# Side-chain replacements in a minibinder for a universal stress protein

The target is a universal stress protein from Myxococcia, or possibly one domain of it. The binding site takes in an exposed strand and the helices and loops around it.

Target sequence: MLRLLVALDFSDCSPLTLHTALEVAARAAPAELHLMTVIAPDPDDLASMSSSEHACDELRRLVEAERGHHGHSTDVRLQFSAHPGSSPAEIIVAHARAIRADAVVVGTHGRRGLDRLLLGSVAEAVVRHAPCSVLTVKPPLRHVHVD

Starting binder, 77 residues: DKAELLLKSFKQLAPDLYEAYEDNIKVNKGGRLEIYDEDDKLYFTAEIYEPEEDEKPKVVFTIEYPEEEEEEKKKEQ

The two are predicted to dock like this:
Amino acid sequence: MLRLLVALDFSDCSPLTLHTALEVAARAAPAELHLMTVIAPDPDDLASMSSSEHACDELRRLVEAERGHHGHSTDVRLQFSAHPGSSPAEIIVAHARAIRADAVVVGTHGRRGLDRLLLGSVAEAVVRHAPCSVLTVKPPLRHVHVD
Amino acid sequence: DKAELLLKSFKQLAPDLYEAYEDNIKVNKGGRLEIYDEDDKLYFTAEIYEPEEDEKPKVVFTIEYPEEEEEEKKKEQ
Repeated sequence: MLRLLVALDFSDCSPLTLHTALEVAARAAPAELHLMTVIAPDPDDLASMSSSEHACDELRRLVEAERGHHGHSTDVRLQFSAHPGSSPAEIIVAHARAIRADAVVVGTHGRRGLDRLLLGSVAEAVVRHAPCSVLTVKPPLRHVHVD
Repeated sequence: DKAELLLKSFKQLAPDLYEAYEDNIKVNKGGRLEIYDEDDKLYFTAEIYEPEEDEKPKVVFTIEYPEEEEEEKKKEQ
């Protein structure tokens, strides 16, 4: 059974990253897709357990939006988790190891025009340190991203 | 063999994708796999990544999505 870990940060790239992970899992079914996000403590809010539960609800809503759009009824088991911390790449790698993931899916949104194939700092660290293969998802490069 | 590891990992991760694009696969013996779309634009790559020390090699896959809305905007101009 294929086991995928997708790391999402709720950026504009997250729906495409999740879409890609769902498509890969569906075509490889039966599969497990583990959805995770890394949450940082708000300086004014230290209720990390409540924040984790809220983040998992956000992940679930994102999945429901993507599944409704595609109408999938595949044999893919979903798992959700949210992880407080300040080092997203280290947390992603640690979780990939803990679940014995076969691959990690990450997005690389918006780093450079020429280097639209380059990885962001989190994605680069995941590629370097993950215990398994990594799938990077590059969103379309828009000229308006140049600010 | 790097090519063998790459293809094995690709087939394991996405068997249906591998079969769907079989005729469009351009395989380099140096361990890089490229798949192009109908417009001959690079769509998907797989490449062997050799970590710095004592870890096993792994495969890094990249999927690059095209800029649909930008193309439609220019066409309708």

The binder's fourth strand initially pairs with the target backbone from S133 to K138. All structures and binding outcomes here are computed, not measured.

## Round 1: F61R and Y65K

Can the variant with F61R and Y65K out-bind the starting design?

Result: No, it is predicted to fall far short. Binder F61, in the fourth strand, packs on target L135. Y65, in the following loop, rests on target L16 and V137 and hydrogen-bonds to T20. The variant has no reliable pose, plausibly because charged side chains suit these hydrophobic surfaces poorly, though either replacement could be responsible.

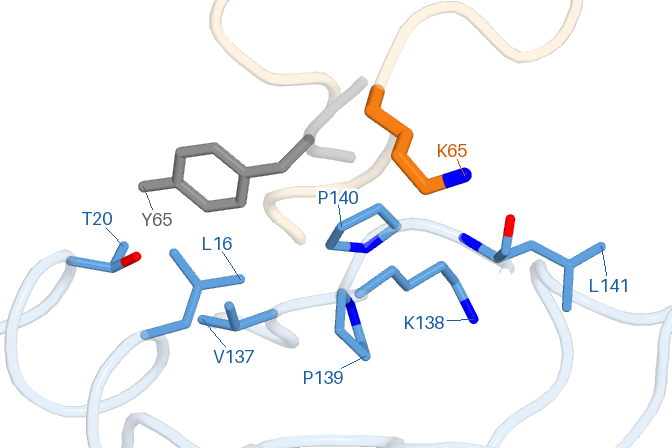
Y65K, overlaid on the earlier pose near target L16, T20 and V137, with the old side chain gray, the new one orange and target residues blue. Each close-up shows one of several predicted models, with close polar atoms joined by dashes; the text counts only contacts that most of the models share.

## Round 2: L13E and K58L

Do L13E and K58L make the binder stick better?

Result: No, predicted binding is much worse. Binder L13, in the first helix, lies against target L2, V24 and A103. K58, in the fourth strand, hydrogen-bonds to the backbone of target V127, R128 and A130. Leucine cannot supply those side-chain bonds, and glutamate puts charge on a nonpolar patch. Either may explain why no dependable pose emerges.

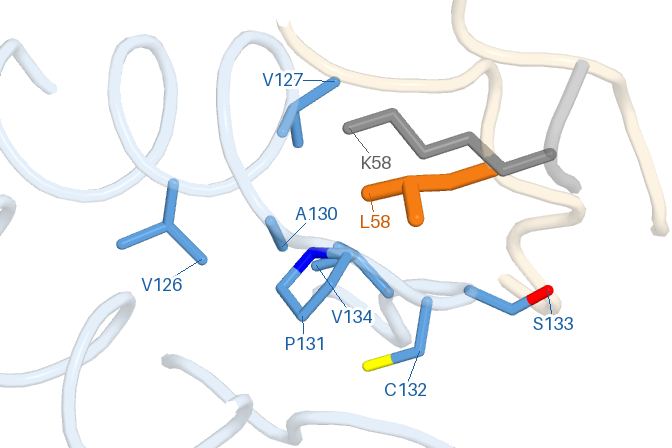
K58L, overlaid on the earlier pose near target V127, A130 and C132.

## Round 3: L13D and E64D

If the budget covers only improvements, does L13D with E64D qualify?

Result: It doesn't; computed binding goes down. Binder D13 leaves leucine's hydrophobic patch and only grazes target D102 and S133. In the fourth strand, D64 still touches target K138 but loses glutamate's salt bridge to R116, perhaps because it is shorter. The pose also shifts, which blurs the cause.

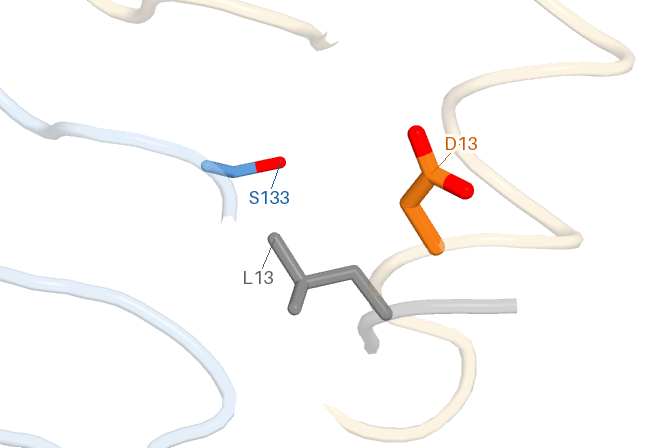
L13D near target S133, with the old binder overlaid on the new pose.

## Round 4: P66T and E76N

Are P66T and E76N tolerated without loss of affinity?

Result: Yes, and predicted affinity even improves. Both loop positions are peripheral: binder residue 66 brushes target P140 before and after, and N76 gains only a faint touch on target H69.

The benefit may come from a shift in pose. Binder E70 now packs on target L16 and P140, and binder K73 on target H19, while binder L13 leaves target L2. Both replacements carry forward.

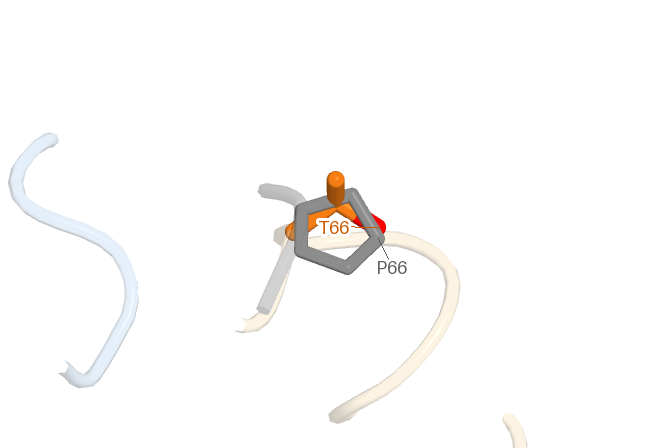
P66T, with no target residue close enough to draw.

## Round 5: L13R and K73E

Would ordering L13R with K73E give a better binder?

Result: No, a worse one is expected. Binder position 13 now only skims target S133, as leucine or arginine. In the third helix, E73 keeps lysine's packing on target H19 and adds a hydrogen bond to it, but sits near target E66. Repulsion between the glutamates may contribute, although L13R could also be costly.

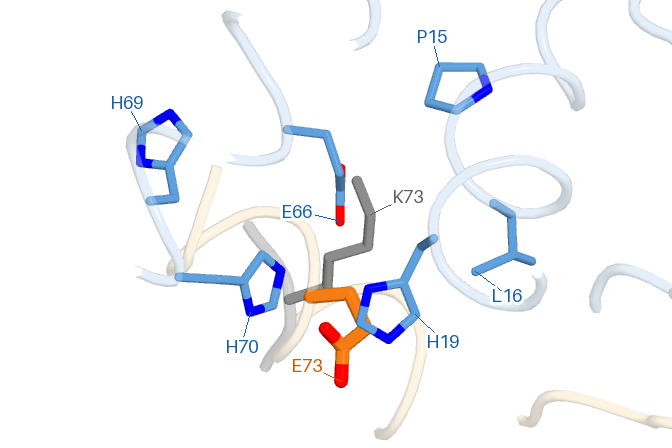
K73E near target H19 and E66.

## Round 6: A20W and E64W

Are A20W and E64W likely to gain or lose affinity?

Result: They are predicted to lose it. Binder A20, in the second helix, nestles against target R27 and A28, whereas W20 holds no stable contact, suggesting too much bulk. Binder E64 forms a salt bridge with target K138 in the current pose, and W64 keeps only the packing. Either loss could matter.

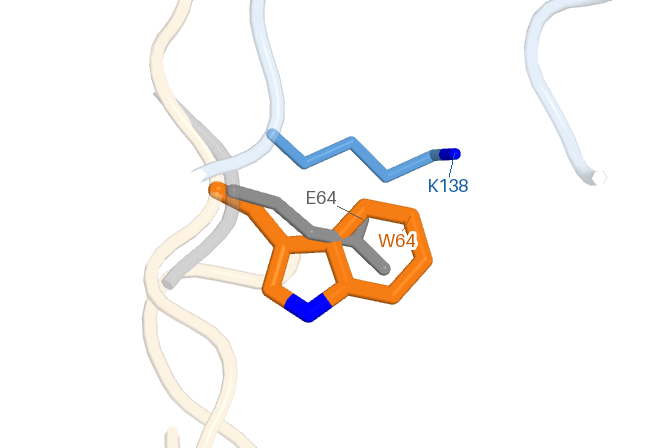
E64W beside target K138.

## Round 7: Y49F

Can the Y49F variant out-bind the best design so far?

Result: No, it is predicted to tie. In the binder's third strand, tyrosine packs on target V127, and phenylalanine on V127 and R128. The hydroxyl therefore seems dispensable, but with no gain, Y49 stays.

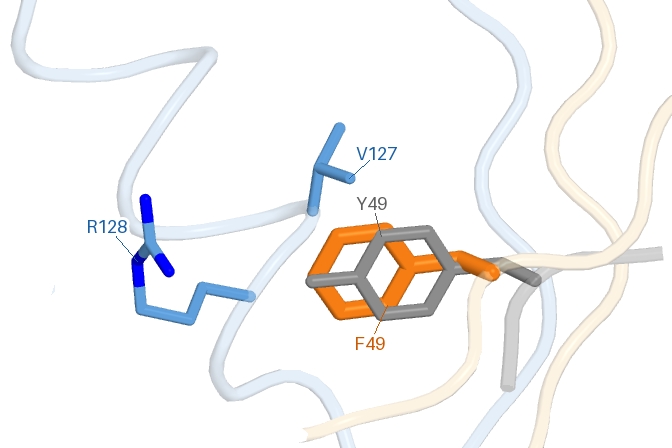
Y49F beside target V127 and R128.

## Round 8: V59R

Does V59R make the binder stick better?

Result: No, modelled binding is far worse. This fourth-strand residue keeps its backbone hydrogen bonds to target S133 and V134, while binder E70 loses contact with target L16. These contacts do little to explain so large a drop. Valine favors strands and may support the binder's own fold.

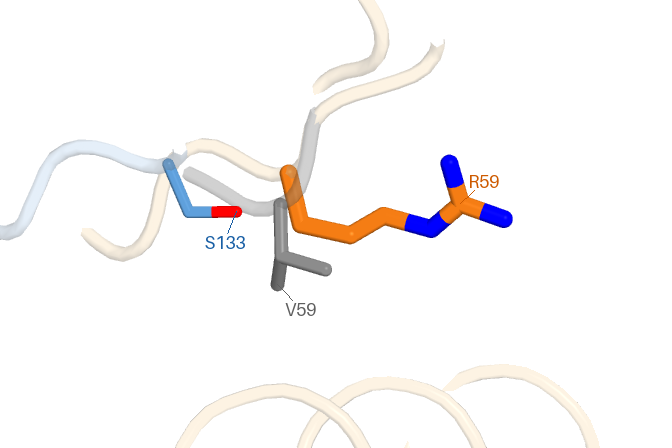
V59R beside target S133.

## Round 9: A20E and E70L

Does A20E with E70L earn a place in a budget reserved for improvements?

Result: It doesn't; predicted binding declines. Binder E20 gains a salt bridge to target R27 but gives up alanine's backbone hydrogen bond to R27 and its packing on R27 and A28. In the third helix, L70 keeps glutamate's contact with target P140 but loses L16. The new charge pair apparently cannot offset the combined losses.

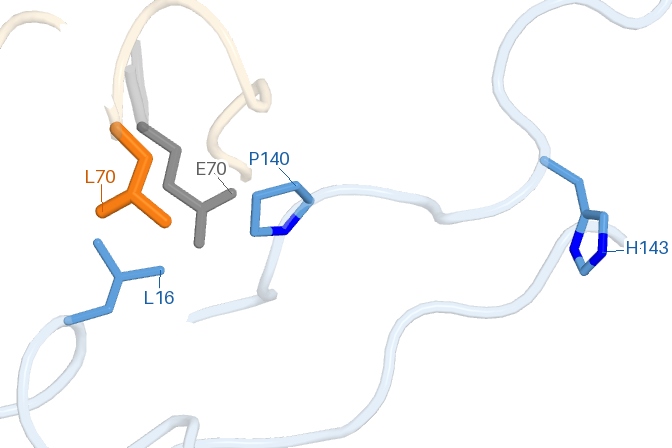
E70L near target L16 and P140.

## Round 10: K74L

Is K74L tolerated without loss of affinity?

Result: Yes, and computed affinity rises. Binder K74, in the third helix, has no lasting target contact, while leucine packs on target P15, a suitably nonpolar partner. Salt bridges also appear from binder E38 to target R27 and from binder K73 to target E23, so part of the gain may be indirect. K74L carries forward.

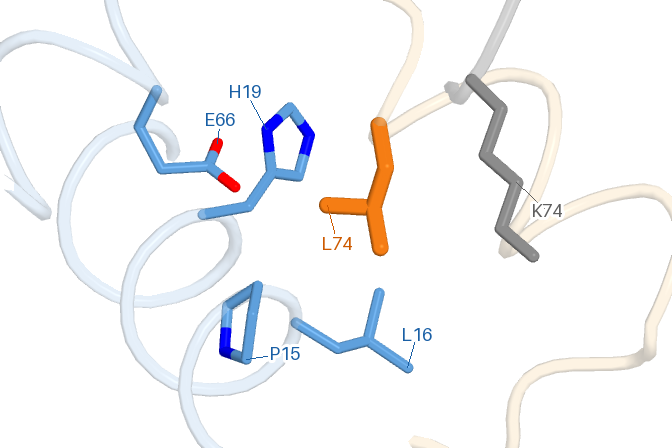
K74L near target P15 and L16.

## Round 11: T66P and K73A

Would ordering T66P with K73A give a better binder?

Result: No, a much worse one is predicted. Binder A73 still packs on target H19 but loses the salt bridge to E23. Proline, restored at binder position 66, grazes target P140 just as threonine does, though it restricts the loop's backbone. Binder D16 also moves from target L2 to R27. This pairing cannot separate the two replacements' effects.

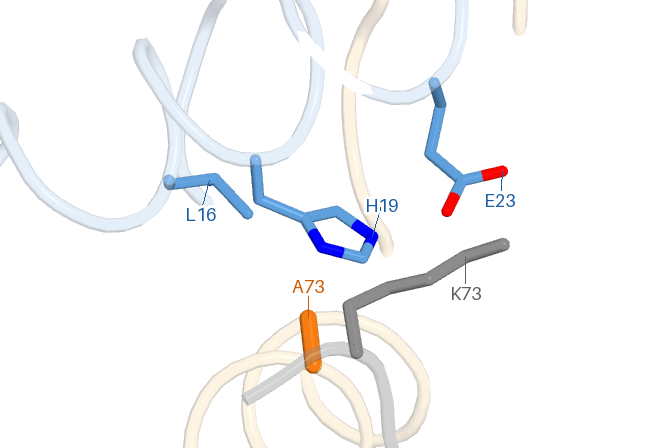
K73A near target H19 and E23.

## Round 12: L13N and E67L

Are L13N and E67L likely to gain or lose affinity?

Result: A loss is predicted. Binder N13 remains marginal, adding a light touch on target D102 to the one on S133. At position 67, in the third helix, leucine packs on target P140 as glutamate does. The contacts offer no clear explanation.

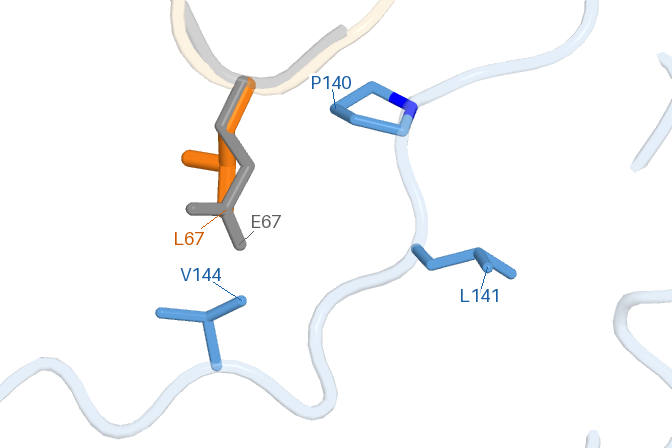
E67L near target P140 and L141.

## Round 13: E64Q

Can the E64Q variant out-bind the best design so far?

Result: No, it falls far short in the prediction. Binder Q64 still packs on target K138 and gains hydrogen bonds to the backbone of K138 and P139, but the salt bridge disappears. Binder D16 also leaves target L2 for R27.

Glutamine is nearly glutamate's size, which points to charge as the important feature. The variants carrying D64 and W64 likewise lack a salt bridge here.

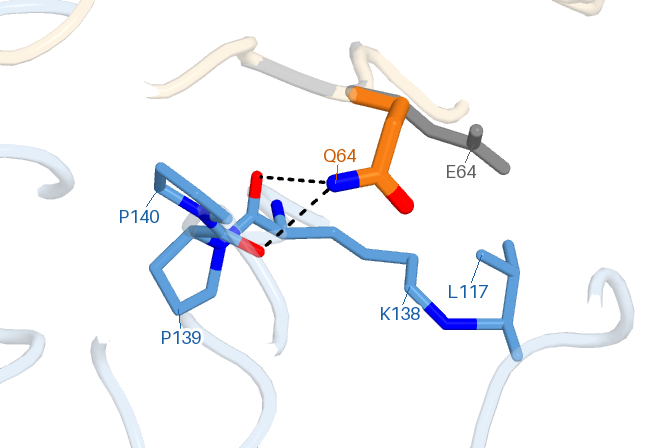
E64Q near target K138 and P139.

## Round 14: F44L and K73A

Do F44L and K73A make the binder stick better?

Result: Yes, predicted binding improves. In the binder's third strand, F44 has no persistent target contact, and L44 only just reaches target L135. Binder A73 again keeps target H19 and loses the salt bridge to E23. These contacts do not explain the gain.

Round 11 applies K73A to the same parent, so the contrast suggests that T66P hurts, F44L helps, or both. F44L and K73A carry forward.

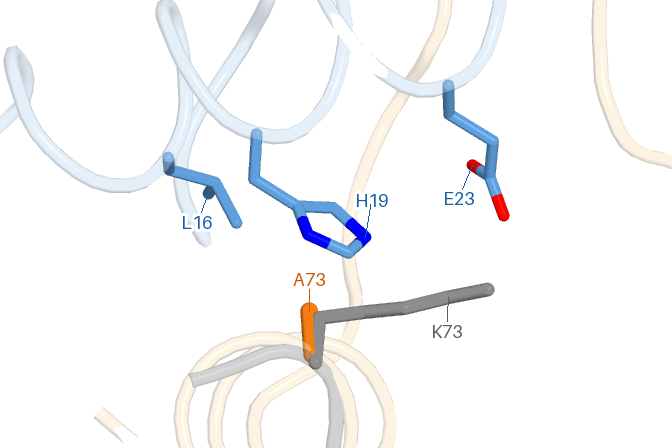
K73A near target L16, H19 and E23.

## Round 15: P51K

With funds only for improvements, does P51K qualify?

Result: It doesn't; computed binding drops sharply. Binder P51 sits in a loop without sustained target contact, and lysine adds a hydrogen bond to the backbone of target A130. However, binder L17, N24 and Y43 lose their contacts with target L2, R27 and E23, respectively. Proline may hold the loop in a shape that positions the rest of the binder.

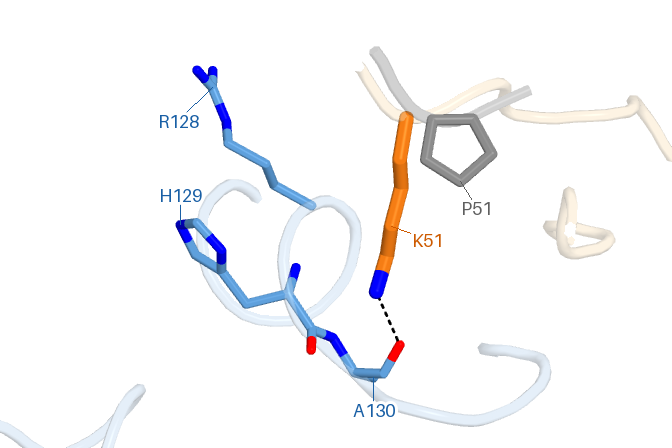
P51K near target R128, H129 and A130.

## Round 16: A14D

Is A14D tolerated without loss of affinity?

Result: No, predicted affinity falls. In a binder loop, A14 lightly touches target S133, whereas D14 packs on target R27 and forms a salt bridge with it. Binder Q12 gains contacts with target L2 and D102, but binder D16 and L17 both come off L2. That rearrangement may cost more than the salt bridge returns.

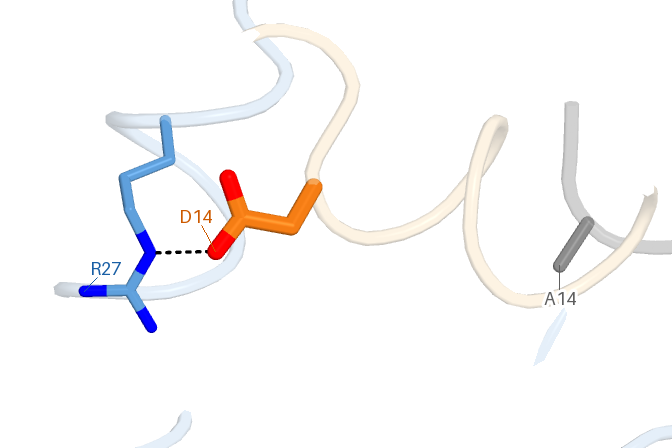
A14D beside target R27, with the old binder overlaid on the new pose.

## The overall best design

The round 14 design carries F44L, P66T, K73A, L74 in place of K74, and E76N. It has a confidently modelled interface and is predicted to bind far better than the starting design.

Final sequence: DKAELLLKSFKQLAPDLYEAYEDNIKVNKGGRLEIYDEDDKLYLTAEIYEPEEDEKPKVVFTIEYTEEEEEEALKNQ

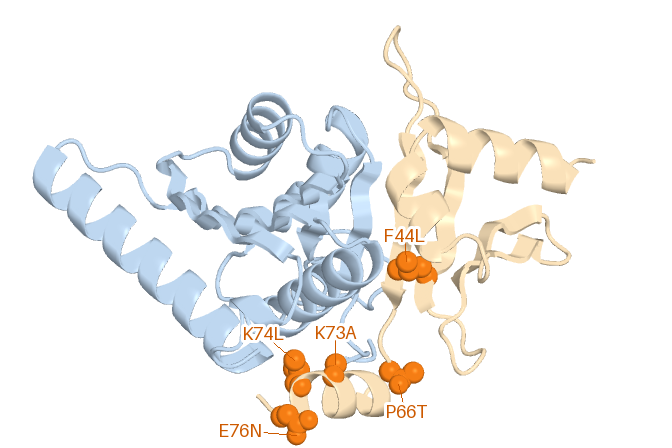
The final complex, with the target pale blue, the binder pale orange and side chains that differ from the start as orange spheres.

## What this target wants from a binder

The predictions favor a binder strand paired with target S133 through K138. Along it, they favor keeping K58 to bond with the backbone of target V127, R128 and A130, and aromatic F61 and Y65 to cover target L135, L16 and V137, although these positions are tested only in pairs. Single replacements give firmer support for valine at binder position 59 and for glutamate at 64, opposite target K138.

Around that strand, the predictions favor leucine at binder position 74 against target P15 and accept either tyrosine or phenylalanine at 49 against target V127. Paired replacements more tentatively support small A20 beside target R27 and A28, E70 against target L16 and P140, and threonine at binder position 66.

The predictions argue against putting charge at binder position 59, neutralizing E64 or exchanging P51 for lysine. They also discourage adding a salt bridge or hydrogen bond at the expense of existing contacts, as in the variants carrying A20E, A14D and P51K.